# Mutational analysis of a nanobody against a bacterial gamma-butyrobetaine hydroxylase-like domain

The target is a bacterial gamma-butyrobetaine hydroxylase-like N-terminal domain-containing protein, and the binder is a 115-residue nanobody.

Target sequence: MEKHIPVEINHVKAQRLVRITWDDGHVGDYPLEHLRGYCPCALCQGHDAALGTKFISVPGVGLQTIAPVGNYAVEFHWQDGHSTGIYSYDYLRSLCPCAACVSEQESE

Starting nanobody: QLQLVESGGGLVQAGGSMRLSCAASRNISKYYTGWHRQAPGKQRELVAKIFIDLIDYADSVKGRFTISRDNTKNTVYLQMNSLKVEDTAVYYCAARSLFRERTYWGQGTQVTVSS

Co-folded model of the target and the binder:
């Protein structure tokens, strides 16, 4: 089981993304709408659910802060007031939208 | 293709316990996995789901059912305790990758709870 730890998490404001550099050298650029849309909190995901994380479109969302949660996760404080999602590092790695990471999930 | 095979169903008395297993044909560490059930005449409903540290349950089973996953065996489990007649259904294992809408389903296993 491969665990990956971020060595750097930066809000790149001009590009409206969060850049995560991982301990294996991988770099992931996460658009703000991507992170907000895959928020794992109970409010965003609801009680009725299809299997999986429901994507919620919040166009133009802004990010206020990124706060650590223990040594295993972060939370994002969004300008719309939402801050209840806890994104574990494993979850963030699974969400990486780069082509290599997306193709690894396509093994059919 | 991802293949899912359920096992462990059968007949059990109310108040009893049963454990379902779902063996996947390949690594499922990057899949949402879970259990759904369908009682006669009813719509299929989500029972429990698990992805990494994200676990959720239908309200009707909270406190009685536990989902778990062993990634080294590519197997998803559902431990069902304090079973009720209302839990009688065909139980289906399901898996879905994060970015794809396609859900893979097992063939289902019957669970019958008698009074």
């Amino acid at each position: 089981m491969e665990k990956h730890i971020p060595v750097e998490i930066n809000h790149v404001k001009a590009q409206r993304l969060v850049r995560i550099t991982w301990d294996d050298g991988h770099v992931g650029d996460y658009p703000l709408e991507h992170l907000r849309g895959y928020c794992p909190c109970a409010l965003c995901q609801g009680h009725d659910a299809a299997l999986g994380t429901k994507f919620i479109s919040v166009p133009g969302v802004g990010l206020q802060t990124i706060a650590p949660v223990g040594n295993y996760a972060v939370e994002f404080h969004w300008q719309d007031g939402h801050s209840t999602g806890i994104y574990s590092y494993d979850y963030l790695r699974s969400l990486c939208p780069c082509a290599a990471c997306v193709s690894e999930q396509e093994s059919e | 293709q991802l293949q899912l095979v359920e096992s462990g169903g059968g007949l059990v008395q109310a108040g009893g316990s049963m454990r379902l297993s779902c063996a996947a044909s390949r690594n499922i560490s990057k899949y949402y996995t879970g259990w759904h059930r369908q009682a006669p005449g009813k719509q299929r409903e989500l029972v429990a789901k698990i992805f990494i540290d994200l676990i959720d349950y239908a309200d009707s089973v909270k406190g009685r059912f536990t989902i778990s996953r062993d990634n080294t065996k590519n197997t998803v489990y559902l431990q069902m305790n304090s079973l009720k007649v209302e839990d009688t259904a065909v139980y289906y294992c399901a898996a879905r990758s994060l970015f794809r809408e396609r859900t893979y389903w097992g063939q289902g296993t019957q669970v019958t709870v008698s009074s």

The site combines a target loop spanning D48 to T53, helical residues including H34, Y38, Y91 and L95, and the acidic C-terminal stretch ending at E108. Initially, the nanobody's Y32, K49 and R96 meet the loop, its CDR2 lies against target Y91, and its CDR3 reaches target L95 and Q105.

Every structure and binding outcome described here comes from computation, not experiment. Numbering is sequential along each chain rather than by an antibody scheme, and residues belong to the nanobody unless marked as the target's. Each mutant is compared with the parent sequence, the best design up to that point.

## Y31R/Y104N

Y31R/Y104N leaves predicted affinity essentially unchanged and is not retained. Both tyrosines only graze the target's C-terminal end. R31 is similarly peripheral, near target Q105, and N104 has no stable partner, which suggests that neither position contributes much in this background.

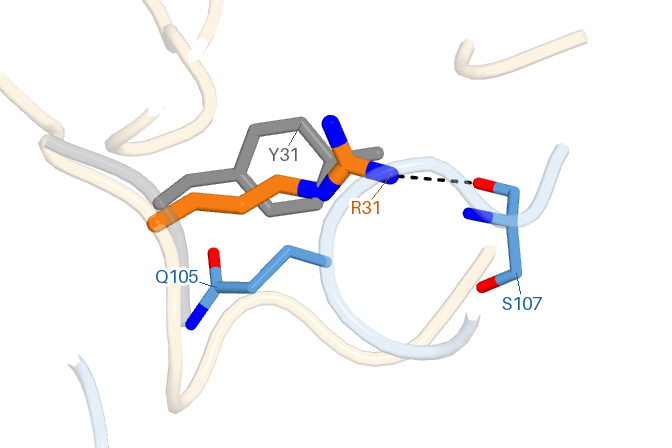
Y31R beside target Q105 and S107, with the old side chain in gray, the new one in orange and target residues in blue. Each close-up shows one of several predicted models, with close polar atoms joined by dashes; the description keeps to bonds found in a majority of the models.

## S97R

Predicted affinity increases with S97R, and this mutant becomes the parent sequence. The CDR3 serine scarcely reaches target Q105, whereas the longer arginine rests against it. A positive charge may also suit the nearby target glutamates.

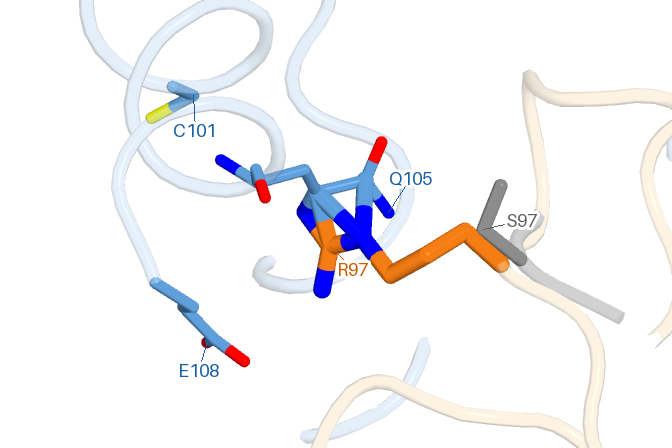
S97R with target C101, Q105 and E108.

## L98H

L98H sharply decreases predicted affinity and is discarded. In the parent sequence, this CDR3 leucine lies against target Y38 and L95. A polar imidazole may fit that hydrophobic patch less well in this background, but the mutant yields no reliable binding geometry to inspect.

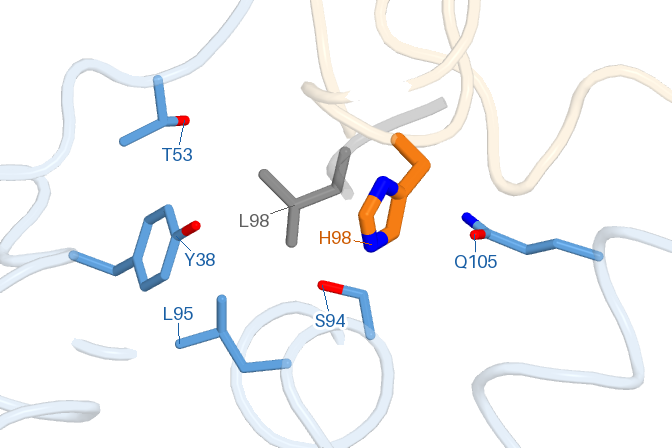
L98H superimposed on the parent pose, with target Y38, T53, S94, L95 and Q105.

## D53N

With D53N, predicted affinity decreases steeply, so the aspartate stays. D53 in CDR2 hydrogen-bonds to target S88. Asparagine preserves its size but removes its charge, which may be what matters, although the mutant cannot be placed with confidence.

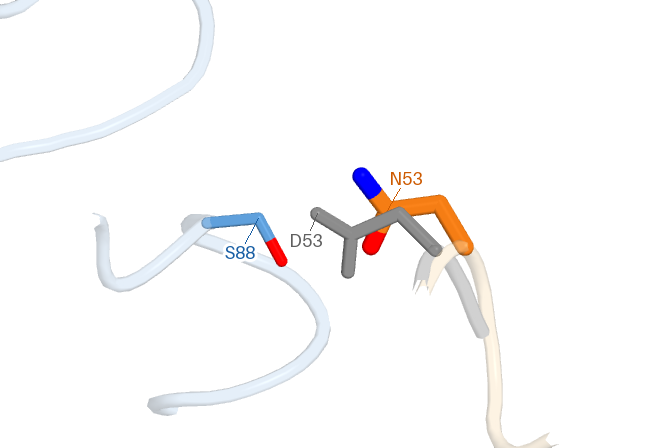
D53N superimposed on the parent pose, beside target S88.

## L98H/F99Y/R102Y

L98H/F99Y/R102Y produces a large increase in predicted affinity, and all three CDR3 mutations are carried forward. Y99 keeps the phenylalanine's packing against target H34 and L95, while adding hydrogen bonds to target H34 and the L95 backbone. H98 occupies the leucine's patch, and the backbones of both H98 and Y99 bond to target Q105. Position 102 makes no lasting contact before or after.

Elsewhere, Y31, R97 and R100 gain polar contacts with target E108. D53 loses its bond to target S88, so that bond alone is unlikely to explain D53N. Since L98H was harmful by itself, its effect appears to depend on the accompanying mutations.

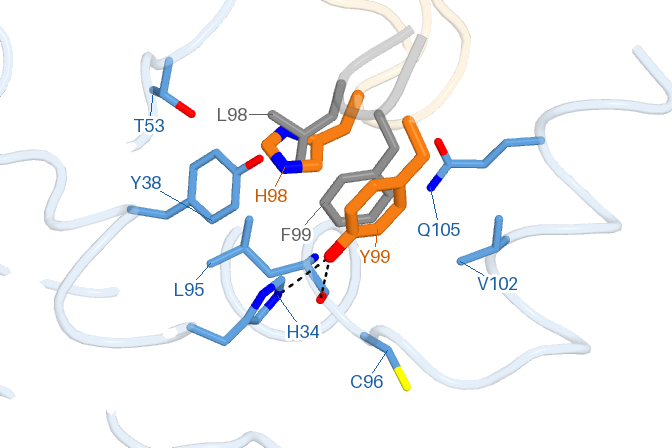
F99Y and L98H among target H34, Y38, T53, L95, C96, V102 and Q105.

## F51H/H98K/Y99F

Predicted affinity decreases greatly for F51H/H98K/Y99F, which is rejected. The mutations make the ring facing target Y91 and S94 more polar, put a charge beside target L95, and remove the Y99 hydroxyl. Any of these could contribute, and no dependable complex emerges.

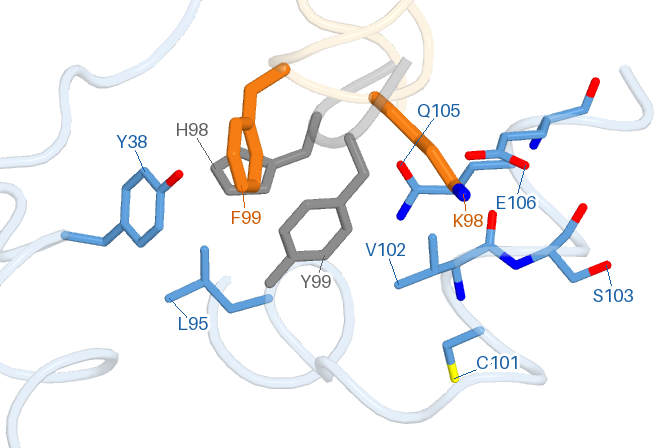
Y99F and H98K overlaid on the parent pose, with target Y38, L95, V102 and Q105.

## Y99F

Y99F alone causes a large decrease in predicted affinity, and tyrosine is kept. Phenylalanine still contacts target H34, L95 and Q105, but the hydrogen bonds to them disappear. Because only the hydroxyl differs, this mutant isolates its importance, probably as a polar anchor that positions the ring.

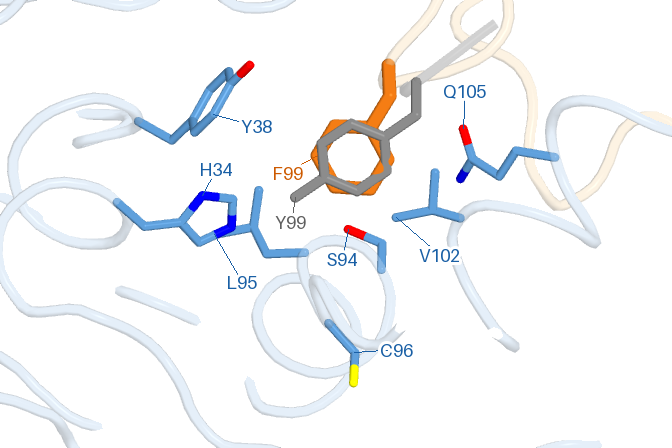
Y99F among target H34, Y38, S94, L95, C96, V102 and Q105.

## K49F/D56A/Y57R

The CDR2 mutant K49F/D56A/Y57R strongly decreases predicted affinity and is dropped. K49 donates hydrogen bonds to the backbone of target D48, A50 and G52, which a phenyl ring cannot do. That loss is a plausible cause, but D56 and Y57 also border this loop, and the mutant's placement is uncertain.

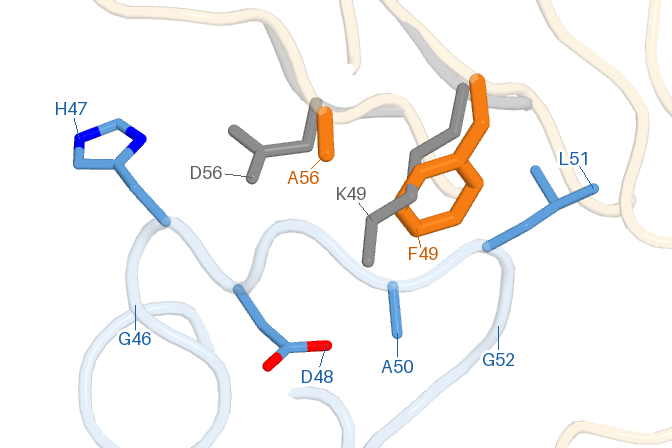
K49F and D56A overlaid on the parent pose, with target G46, H47, D48, A50, L51 and G52.

## S29N/R96S

For S29N/R96S, predicted affinity decreases markedly, and the parent sequence stands. S29 touches target M1, while R96 lies along target L51 and bonds to its backbone. Serine is probably too short to replace the arginine, though no reliable structure shows this and S29N may contribute.

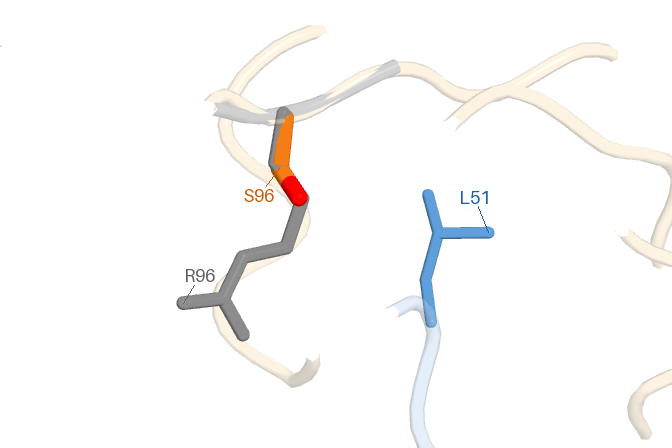
R96S superimposed on the parent pose, beside target L51.

## Y31R

Y31R on its own sharply decreases predicted affinity and is not kept. Y31 in CDR1 now hydrogen-bonds to target E108, and the arginine mutant has no convincing bound arrangement despite its complementary charge. The same mutation was tolerated earlier alongside Y104N, perhaps because the tyrosine had not yet acquired this bond.

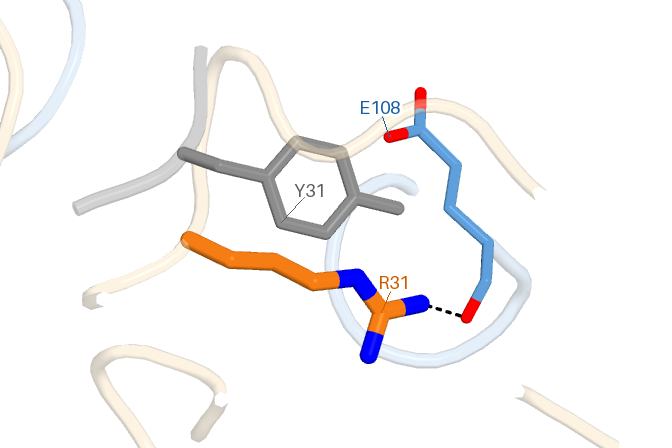
Y31R beside target E108.

## Y32H/R100Q

Y32H/R100Q increases predicted affinity and becomes the parent sequence. H32 in CDR1 stays against target L51 and G52 but gives up the tyrosine's hydrogen bond to target T53. Q100 keeps the bond to the target E108 backbone while leaving target E106. K49 gains a salt bridge to target D48, and Y99 meets target C96. The benefit may therefore be indirect, and it cannot be assigned to either mutation.

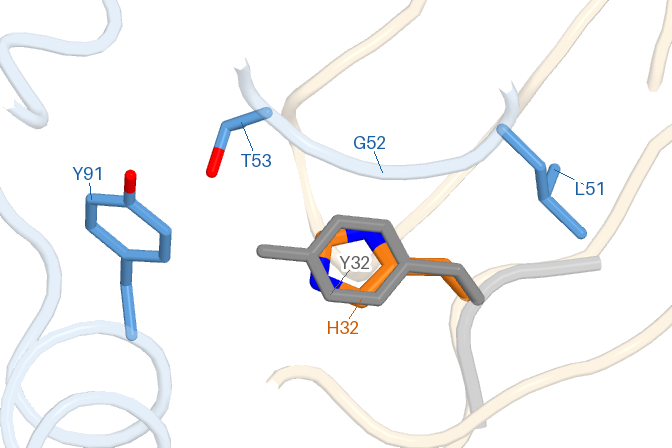
Y32H with target L51, G52, T53 and Y91.

## H98I/Y99F/Q100R

A large decrease in predicted affinity follows H98I/Y99F/Q100R, which is discarded. I98 contacts target S94 instead of Y38 and L95, F99 lacks the tyrosine's hydrogen bonds, and R100 merely brushes target V102. Y31 and R97 also release target E108. Given its earlier effect, Y99F could account for much of the loss.

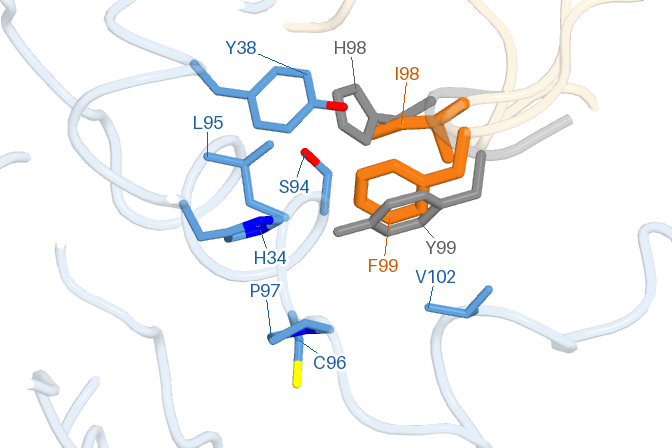
Y99F and H98I among target H34, Y38, S94, L95, C96, P97 and V102.

## I52Y/Q100L

I52Y/Q100L decreases predicted affinity substantially and is set aside. In CDR2, Y52 keeps contact with target D90 but exchanges target Y91 for S94. L100 rests on target Q105 and E106, yet its side chain cannot hydrogen-bond, and positions 100 and 104 both lose bonds to the target E108 backbone. Either mutation may be responsible.

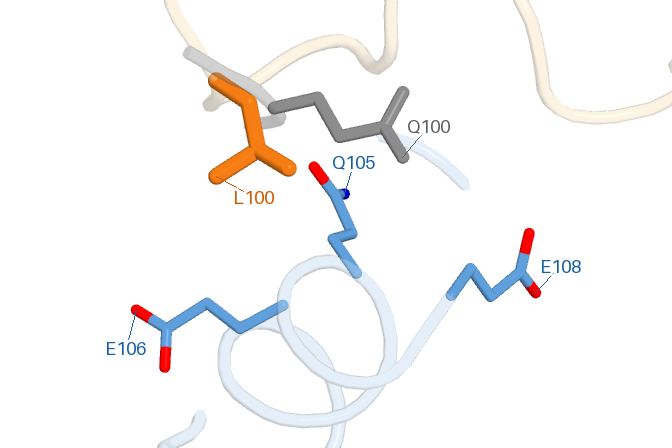
Q100L with target Q105, E106 and E108.

## T103I

Predicted affinity holds roughly steady with T103I, so the parent sequence is unchanged. Threonine and isoleucine both only skim target L51, consistent with a marginal CDR3 position. D59 gains contact with target H47 and Y99 loses target C96, without evident net effect.

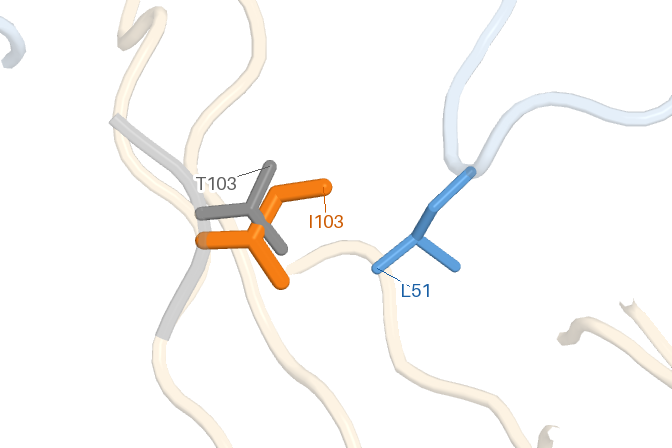
T103I beside target L51.

## A94L/R96S

With A94L/R96S, predicted affinity decreases severely, and neither mutation is retained. Leucine adds bulk where A94 just reaches target L51, while serine replaces the arginine that holds that residue. The complex is unresolved. Both R96S mutants fare poorly, implicating R96 without isolating it.

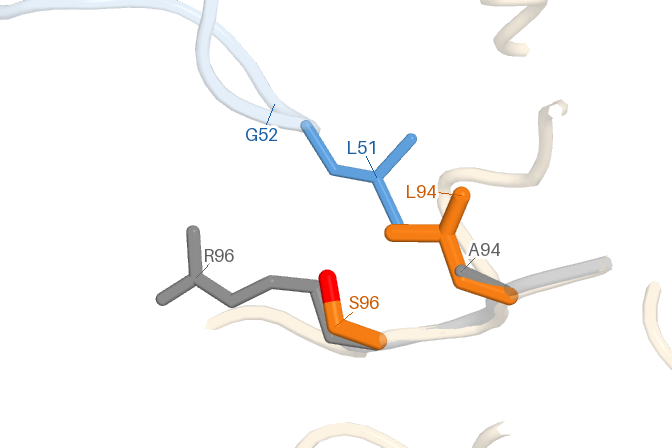
R96S and A94L overlaid on the parent pose, with target L51 and G52.

## H32I/H98L/Q100R

H32I/H98L/Q100R greatly decreases predicted affinity and is rejected. No trustworthy binding mode is found. Because L98 and R100 were accommodated in earlier designs, suspicion falls on replacing the flat H32 ring with a branched chain against target L51 and G52, although the reversions may act differently here.

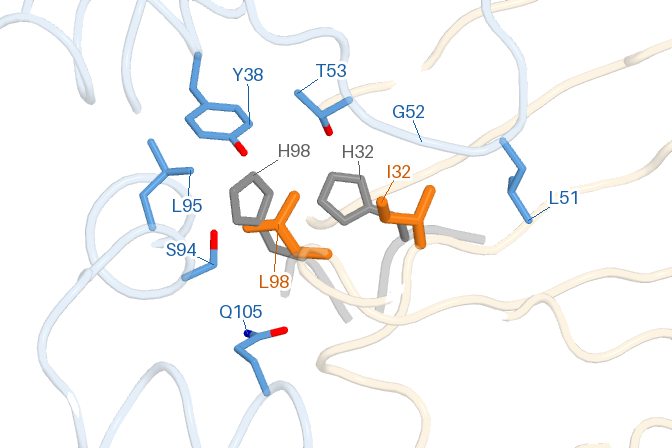
H98L and H32I with target Y38, L51, G52, T53, S94, L95 and Q105.

## R26W/H32F/R97P

Predicted affinity decreases steeply for R26W/H32F/R97P, which is dropped. Proline removes the R97 salt bridge to target E108 and constrains the CDR3 backbone. F32 lacks histidine's polar nitrogens, and W26 adds bulk at the interface edge. Without a credible modelled complex, these remain candidate explanations.

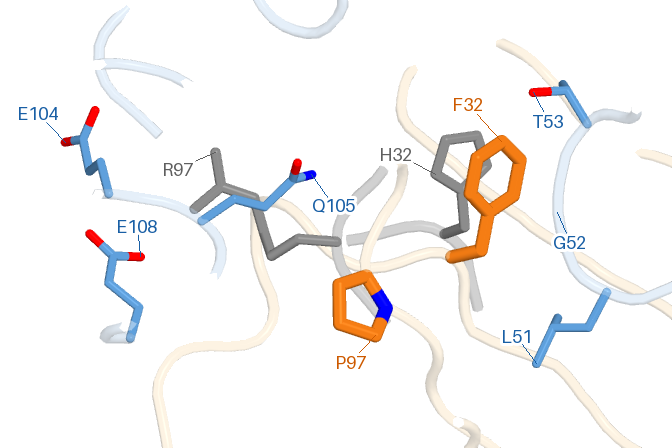
H32F and R97P with target L51, G52, T53, E104, Q105 and E108.

## H32S

H32S brings a large decrease in predicted affinity, so histidine stays. Serine still touches target L51 and even bonds to the target G52 backbone. However, K49 loses its salt bridge to target D48, F51 leaves target S94, and H98 loses its backbone bond to target Q105. A ring here may support the wider interface.

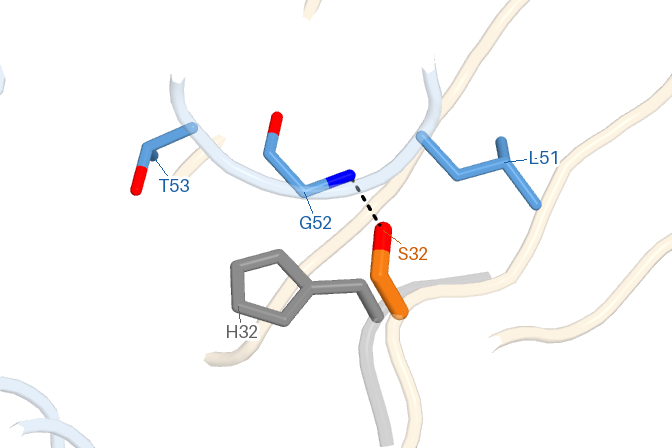
H32S beside target L51, G52 and T53.

## H32Y/T33V/H98I

H32Y/T33V/H98I strongly decreases predicted affinity and is not adopted. Y32 recovers its bond to target T53, and V33, like threonine, hardly reaches target L51. I98 covers target Y38 and L95 without the backbone bond to target Q105. The salt bridges from K49 and R97 and the Y31 hydrogen bond also vanish, which may outweigh the restored contact.

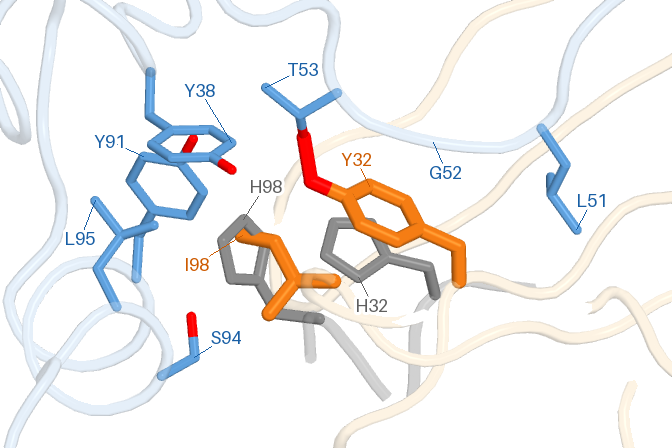
H98I and H32Y with target Y38, L51, G52, T53, Y91, S94 and L95.

## Y32H/S97R/L98H/F99Y/R100Q/R102Y

The best design overall is the one obtained with Y32H/R100Q. It carries six mutations, has a confidently modelled interface, and shows a large increase in predicted affinity over the starting nanobody.

Final sequence: QLQLVESGGGLVQAGGSMRLSCAASRNISKYHTGWHRQAPGKQRELVAKIFIDLIDYADSVKGRFTISRDNTKNTVYLQMNSLKVEDTAVYYCAARRHYQEYTYWGQGTQVTVSS

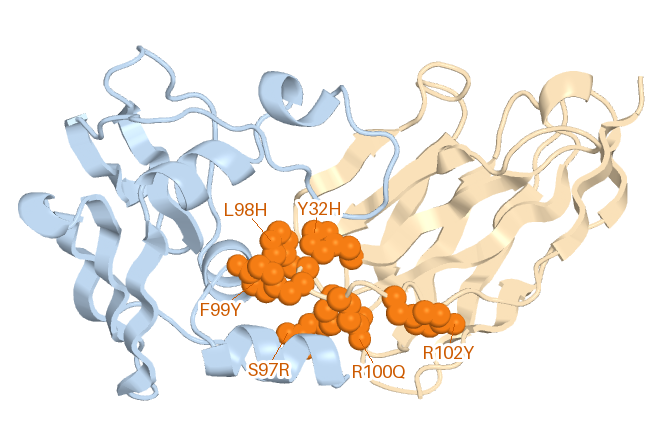
The final complex, with the target pale blue, the nanobody pale orange and side chains that differ from the start as orange spheres.

The predictions favor a binder that engages three parts of this target. On the helical surface, the clearest preference is tyrosine at 99, which combines ring packing with hydrogen bonds to target H34 and L95. H98 is accommodated beside it, while hydrophobic F51, I52 and L54 cover target Y91. At the target's D48 to G52 loop, the favored residues are a compact histidine ring at 32 and long, basic hydrogen-bond donors at 49 and 96. Around target E108, they are arginine at 97 and polar partners at 31, 100 and 104.

The predictions disfavor removing the Y99 hydroxyl, pairing H98 with F99, shrinking H32 to serine, replacing D53 with asparagine, or introducing arginine at 31 once the tyrosine engages target E108. Less certainly, since the evidence comes from combined mutations, they also disfavor short or nonpolar replacements for the hydrogen-bond donors at 49, 96, 97 and 100.